The DUF5615 domain-containing protein from Bacteroidota posed a problem of mixed chemistry. Its site combined a strand offering backbone hydrogen bonds with a neighbouring helix where leucines lay beside polar and acidic side chains. A binder had to cover the greasy surface without leaving polar groups buried and unpartnered.

The target sequence was: MLKFIIDTQLPPILADFLKQNGFDAIHTTFFTDGHLLQDKEIIEIALTESRIIITKDNDFIDNFLLKGAPPKVLLLALGNIKNKDLLRIFDIYMQTINLLLQDKASLVILQPGNIISYE

The starting design, a 92-residue minibinder, was: GYRSIFDPGATPQAILEGFRNLFVNNLRGRLSRAAMDEFIRELDAAYRAEEDRIERHPPGSPEAIEAAENVAEAQMAIEKRFLKGIDEAERQ

A model of the two together, with the target as the first chain:
């Protein structure tokens, strides 16, 4: 079962959606003063708890490119998107995302109309 | 290994332009002018190496998809190399 940590800039309702779909997911607001967590601290939590980072932030891509996985990263390259459209995209693609990240993918990028993975 | 999954409504060209813009935007303002020019030149050269295969075949064809995947993999390697240079300079 995949475990996730969702970056502060993404909505907490995404964690609720993932939990309803059988995943162990937390949003940074799960932690006391979690909105103040820095990217380095989120990476440390992800490493300690074996969580995949869900983010919109390029700094997590920098870490992946320089140091590799772990942690694995799911990057949302969707631009300005409303919560309901975000959840609809996850509803459509979550099975594919799960298969890729359970297998060999270390980075998955969601774009409008496309999923890109890197091993 | 690098892999993409295409939606039937997307073209390899549109996807690669979005991917290139992602890489350019990530390094914008973080490289010297000369380094940025070289970075752009390398990204474009990676595209040109596969351009004929992308343009000669139908957008959803195995040949166009493979060519687009080759471009994306080459461009990610380029991004990593330039990012590594930034990281080294900042530590010195």
């Amino acid at each position: 079962m995949l475990k996730f940590i969702i970056d502060t800039q993404l909505p907490p309702i995404l964690a609720d959606f993932l939990k309803q779909n059988g995943f162990d997911a937390i949003h940074t607001t799960f932690f006391t003063d979690g909105h103040l967590l820095q990217d380095k601290e989120i990476i440390e939590i992800a490493l300690t708890e074996s969580r995949i980072i869900i983010t919109k932030d390029n700094d997590f891509i920098d870490n992946f490119l320089l140091k590799g996985a772990p942690p694995k990263v799911l990057l949302l390259a969707l631009g300005n998107i409303k919560n309901k459209d975000l959840l609809r995209i996850f509803d459509i693609y979550m099975q594919t995302i799960n298969l890729l990240l359970q297998d060999k993918a270390s980075l998955v990028i969601l774009q409008p109309g496309n999923i890109i993975s890197y091993e | 290994g690098y892999r993409s999954i295409f939606d039937p409504g997307a073209t390899p060209q549109a996807i690669l332009e979005g991917f290139r813009n992602l890489f350019v935007n990530n390094l914008r303002g973080r490289l010297s002018r000369a380094a940025m020019d070289e970075f752009i030149r390398e990204l474009d050269a990676a595209y040109r190496a596969e351009e004929d295969r992308i343009e000669r075949h139908p957008p959803g064809s195995p040949e166009a998809i493979e060519a687009a995947e080759n471009v994306a993999e080459a461009q990610m390697a380029i991004e990593k190399r330039f990012l590594k240079g930034i990281d080294e300079a900042e530590r010195q």

All structures and outcomes here were computed, so each verdict reflects a prediction about the interface and no measurement of binding.

At the outset, the binder's N-terminal strand paired with the target's backbone between G113 and E119. Its first helix ran from target N114 past L75 to N58 and D62, and its third helix lay against target L65 and L66. Each mutant was made from the running best and compared with it, and replacements were kept only where stated.

D7A, in the loop after the binder's strand, raised predicted affinity and became the running best. The aspartate had hydrogen-bonded to target Y93 and, through its backbone, to G113; alanine simply rested against G113. Meanwhile, binder G18 gained a backbone hydrogen bond to target Q111, and binder L22 reached target I109. Better seating of the first helix may have outweighed the lost bonds.

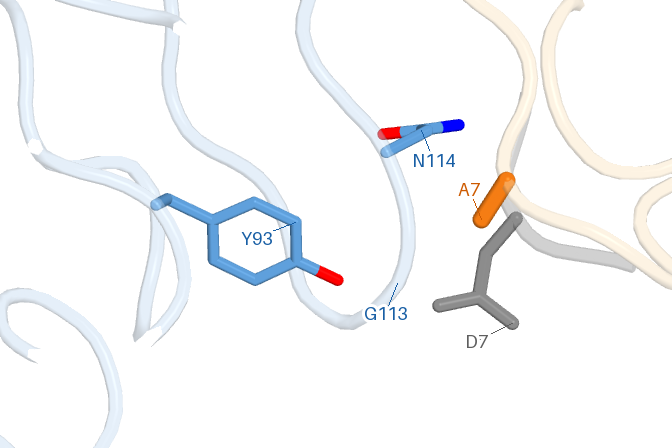
D7A is shown with target Y93, G113 and N114, with the old side chain in gray, the new one in orange and the target's residues in blue. Throughout, dashed lines are the polar contacts of just the one model drawn; some don't hold up in repeat predictions, and the text doesn't count them.

With N26E, in the first helix, predicted affinity fell steeply. The asparagine had hydrogen-bonded to target N58 and D62, and the mutant could not be placed reliably on the target. Glutamate lacks the amide's hydrogen-bond donor and would bring a negative charge up to D62, a likely cause of the loss.

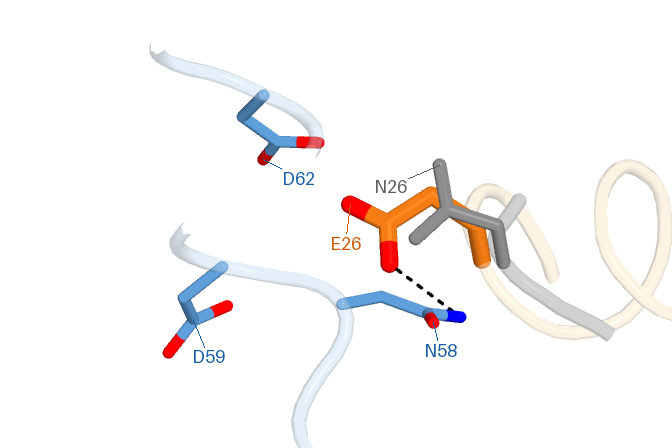
N26E is shown with target N58, D59 and D62.

I15R, earlier in that helix, was predicted to diminish binding. Isoleucine and arginine both lay against target N114, so the contacts left the result unexplained, although a long, charged side chain may have been awkward to accommodate there.

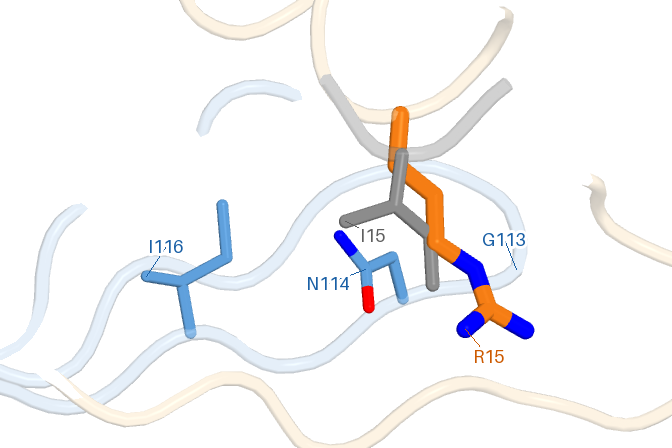
I15R is shown with target G113, N114 and I116.

L83N, in the third helix, brought a large fall in predicted affinity. Leucine had nestled against target D62, L65 and L66, whereas the mutant had no convincing bound arrangement. A short amide was presumably a poor cover for the two target leucines.

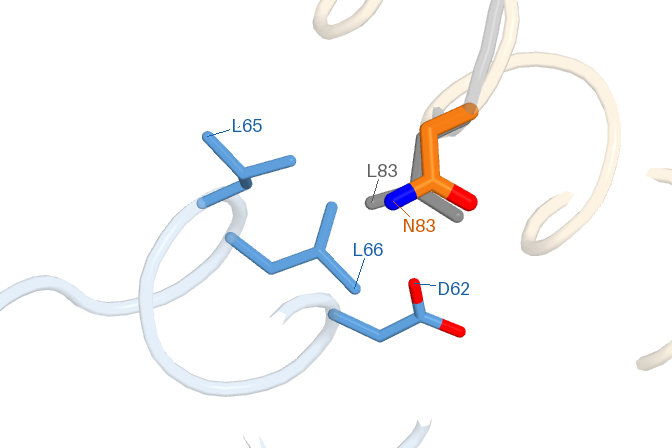
L83N, laid onto the earlier design's pose, is shown with target D62, L65 and L66.

The double mutant R3K/R30A was predicted to diminish binding severely. In the binder's strand, R3 had hydrogen-bonded to target S117 and formed a salt bridge with E119, while R30, in the loop after the first helix, had bridged to target D62. The new complex was too uncertain to interpret. Lysine retains a positive charge and alanine removes one, but neither replacement could be blamed separately.

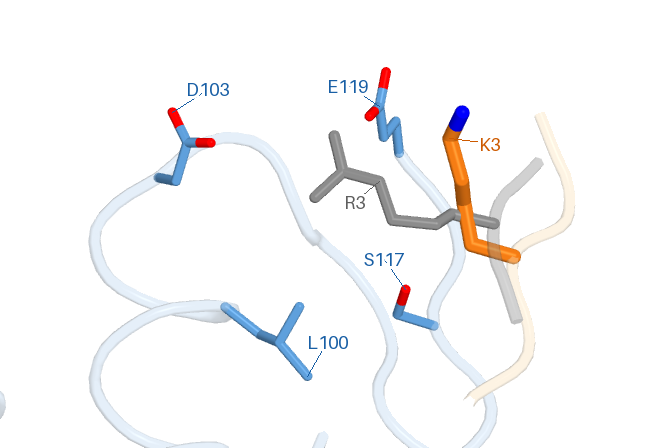
R3K is shown with target L100, D103, S117 and E119.

After Y2I, in the binder's strand, predicted affinity rose, and the replacement was carried forward. Tyrosine had leaned on target I116; isoleucine met Y118 instead, and the bond from binder G18 to target Q111 disappeared. A beta-branched hydrophobic residue suits a strand and may have fitted well against the aromatic ring.

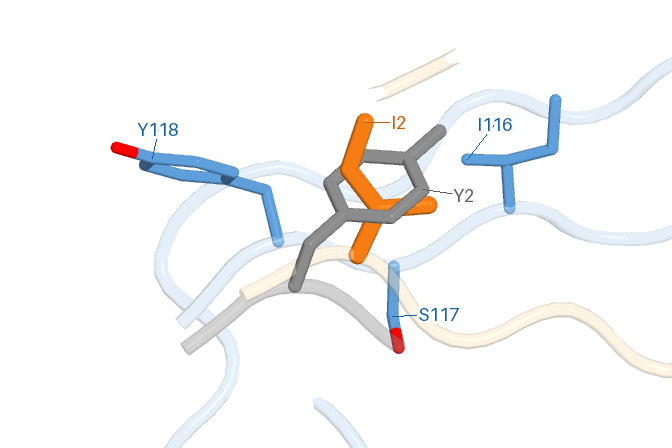
Y2I is shown with target I116, S117 and Y118.

G18Y/L83F/K84R lowered predicted affinity sharply. In the first helix, tyrosine reached target A77, I109 and Q111, where glycine had only grazed Q111. In the third, phenylalanine lost the leucine's contact with target L65, and arginine loosened the lysine's contact with L66. Despite some gains elsewhere, binder I15, L22 and N26 each lost a packing partner, suggesting that the combined bulk had disturbed the fit.

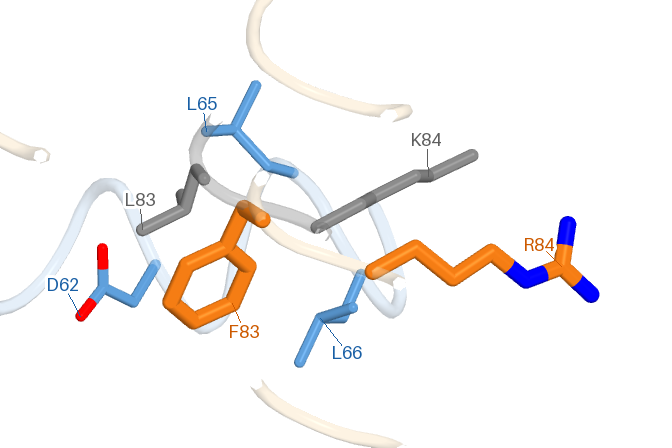
L83F and K84R are shown with target D62, L65 and L66.

For L22E, in the first helix, predicted affinity fell. Leucine had sat against target L75 and I109; glutamate left both, touching A77 and making a backbone hydrogen bond to N58. New contacts from binder I5, F6 and F19 apparently could not repay the cost of bringing a carboxylate to a hydrophobic patch.

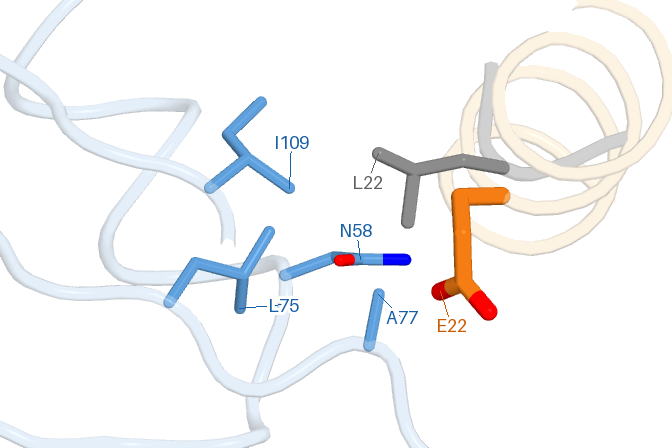
L22E is shown with target N58, L75, A77 and I109.

R30A/K84L was also predicted to diminish binding. Leucine preserved the lysine's contact with target L66, but alanine gave up the salt bridge to D62. Binder E79 now lay near that same acid, and binder M76 slipped off target L65. Poorer electrostatics around D62 seemed a plausible cause, though R30A was not examined alone.

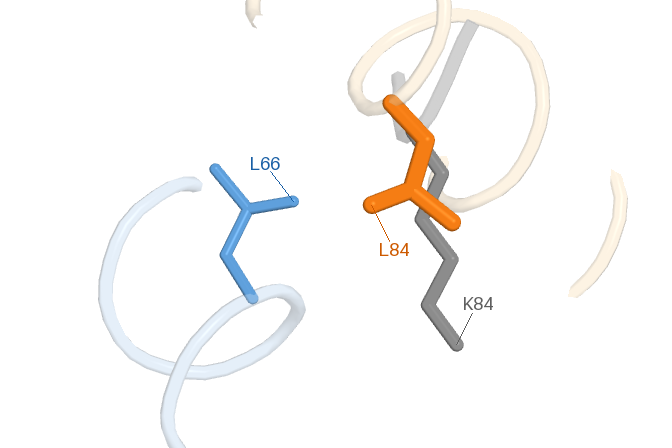
K84L is shown with target L66.

With R3P, predicted affinity plunged. The arginine had paired its backbone with target S117 and its charge with E119, and the mutant found no dependable position. Proline has no backbone NH and fits poorly in a paired strand, so it probably disrupted the pairing as well as removing the salt bridge.

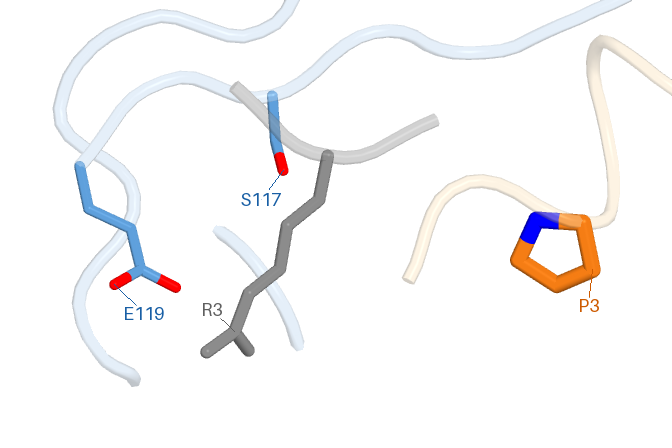
R3P, laid onto the earlier design's pose, is shown with target S117 and E119.

L22S lowered predicted affinity. Serine abandoned target L75 and I109 and merely brushed N58, A77 and Q111, although binder F23 picked up the I109 contact. Since neutral serine and charged glutamate both fared worse than leucine, missing hydrophobic packing was the simplest shared explanation.

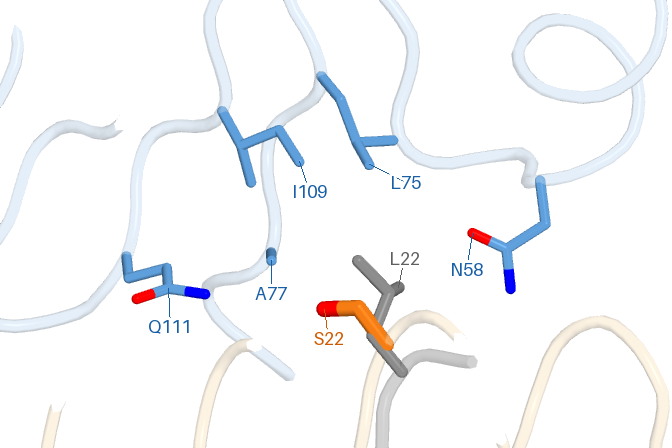
L22S is shown with target N58, L75, A77, I109 and Q111.

I5Q, in the binder's strand, left predicted affinity essentially unchanged and was not kept. Glutamine maintained the backbone pairing with target I115 and added a backbone hydrogen bond to N114. The main chain seemed to matter more here than the side chain.

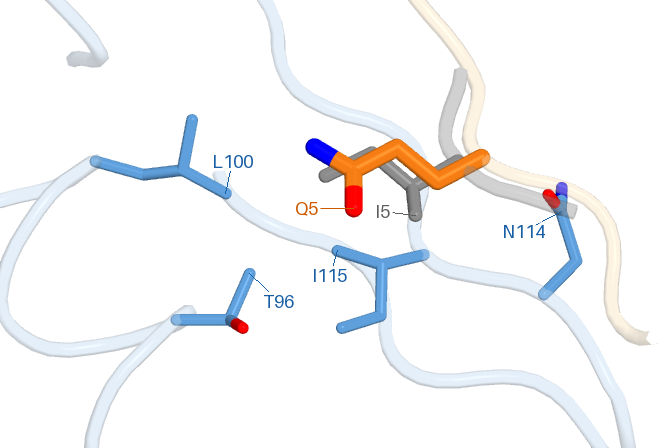
I5Q is shown with target T96, L100, N114 and I115.

I15A was predicted to boost binding and joined the running best. Alanine retained the isoleucine's contact with target N114 and added a backbone hydrogen bond to Q111, while binder F6 also settled against N114. Taken with the arginine result, this suggested that a small side chain let the helix approach more comfortably.

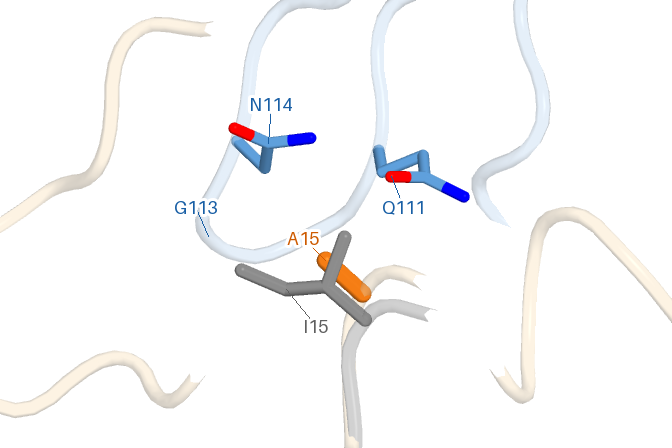
I15A is shown with target Q111, G113 and N114.

With F19M/L83R, predicted affinity held steady, and the running best stood. In the first helix, methionine kept the phenylalanine's contacts with target I109 and I116 and added Q111 and Y118. Arginine covered target D62, L65 and L66 as leucine had, and formed a salt bridge with D62. Its long aliphatic stem may have stood in for leucine, though opposing effects of the two replacements could also have cancelled.

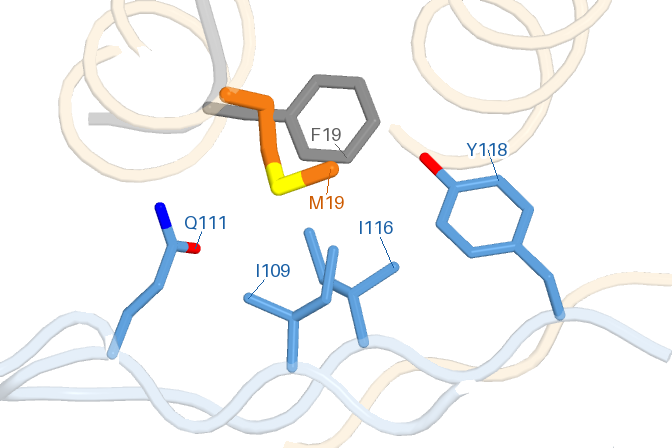
F19M is shown with target I109, Q111, I116 and Y118.

L83D made predicted affinity fall. The packing against target D62, L65 and L66 was lost, and both the new aspartate and binder E79 sat close to the like charge of D62. As with asparagine, a short polar side chain seemed unable to cover this patch, but the contacts did not explain why the neutral amide had fared worse.

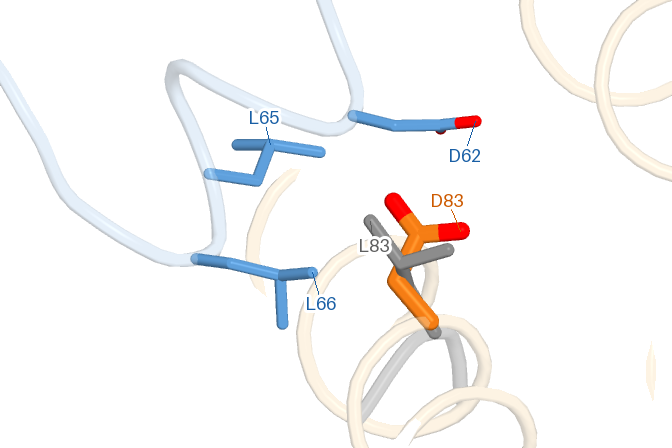
L83D is shown with target D62, L65 and L66.

R3N/A15N was predicted to diminish binding. Binder residue 3 still paired with target S117, and residue 15 still engaged target Q111 and N114. Binder I2 lost a contact with target I116 that it had in the running best, while binder A10 gained one with target G113. These small shifts gave no clear cause.

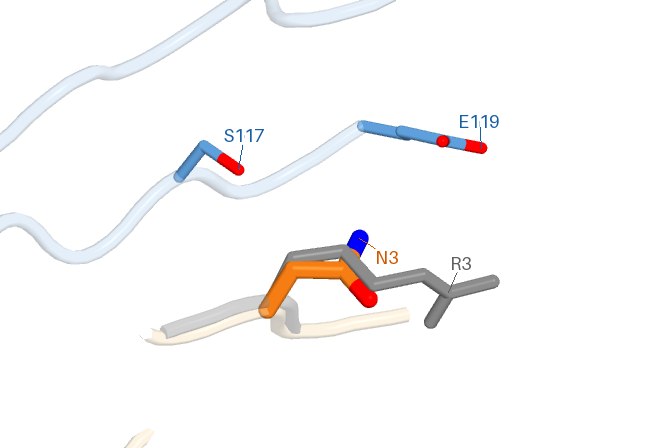
R3N is shown with target S117 and E119.

In the L22S/K84L/D87G mutant, predicted affinity fell. Serine exchanged the packing against target L75 and I109 for hydrogen bonds to N58. In the third helix, the new leucine pressed on target L66, which lysine had only skimmed, while glycine lost the aspartate's contact with it. The outcome agreed with L22S alone, leaving the effects of the other two replacements unresolved.

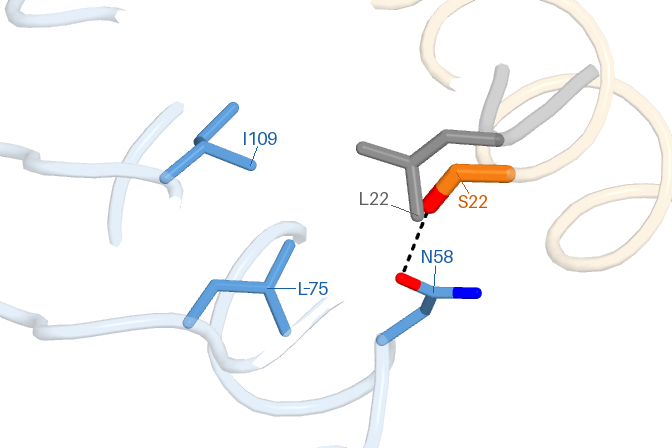
L22S is shown with target N58, L75 and I109.

G18S/E79M raised predicted affinity, and both replacements went forward. Serine, like glycine, hardly reached target Q111. In the third helix, methionine lay against target L65 as glutamate had. It offered that leucine a nonpolar partner and removed a charge that had approached target D62 in other mutants, an attractive explanation that this pair could not establish.

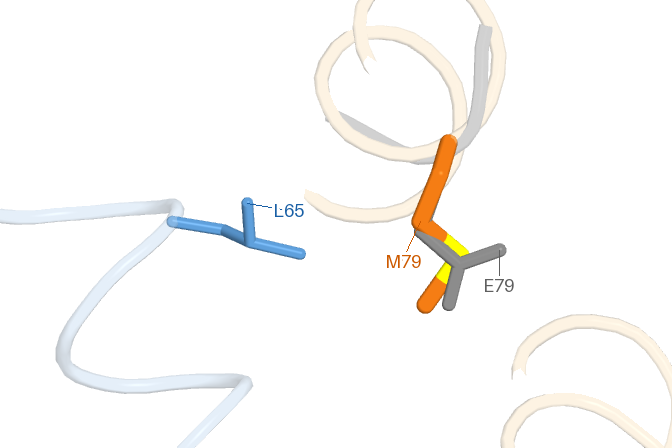
E79M is shown with target L65.

S4V/F6M/S18G was predicted to boost binding and became the running best. In the strand, valine made only glancing contact, as serine had, and methionine loosened the phenylalanine's contact with target N114; the restored glycine remained marginal to target Q111. The gains lay nearby, where binder I5 met target L100 and binder F19 made a backbone hydrogen bond to target Q111. Valine's preference for strands may have helped, but no single replacement could be credited.

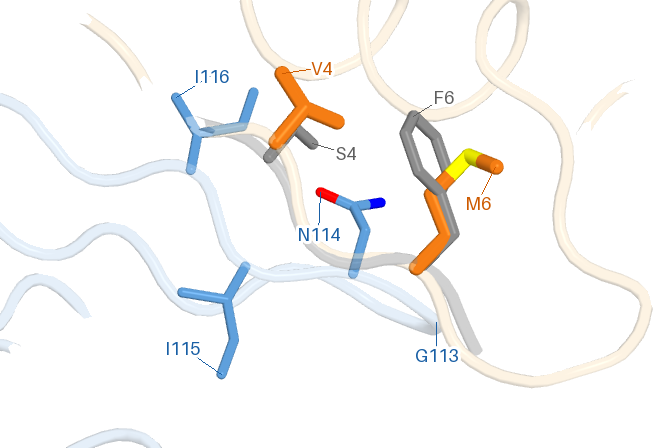
S4V and F6M are shown with target G113, N114, I115 and I116.

The best design overall carried Y2I/S4V/F6M/D7A/I15A/E79M, with a confidently modelled interface and a predicted affinity far above that of the start. Its sequence was: GIRVIMAPGATPQAALEGFRNLFVNNLRGRLSRAAMDEFIRELDAAYRAEEDRIERHPPGSPEAIEAAENVAEAQMAIMKRFLKGIDEAERQ

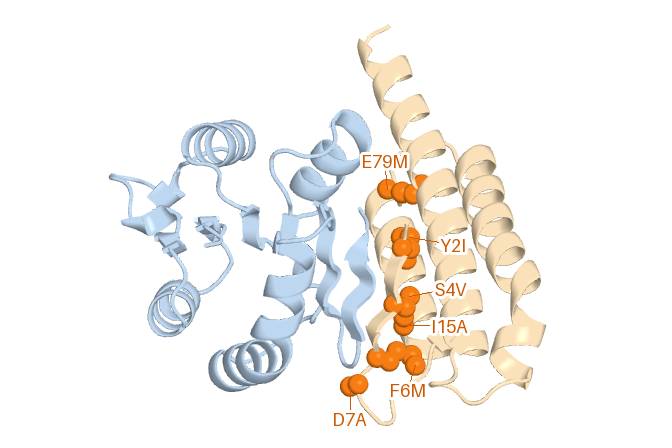
The whole final complex is shown with the target in pale blue, the binder in pale orange and the side chains that differ from the start as orange spheres.

Taken together, the predictions favored a binder whose backbone at positions 1, 3, 5 and 7 paired with target E119, S117, I115 and G113. Along that stretch they preferred isoleucine at 2, arginine at 3 and alanine at 7, and tolerated glutamine at 5. In the binder's first helix and the following loop, they favored a small residue at 15, hydrophobic side chains at 19 and 22 to cover target L75, I109 and I116, and asparagine at 26 and probably arginine at 30 to partner target D62. In the third helix, they favored aliphatic cover for target L65 and L66, supplied by binder M76, M79 and above all L83, where arginine was tolerated alongside F19M. The things to avoid, by these predictions, were proline in the binder's paired strand, polar residues at 22, short polar residues at 83, acids facing target D62, and bulk added at binder positions 18, 83 and 84 together.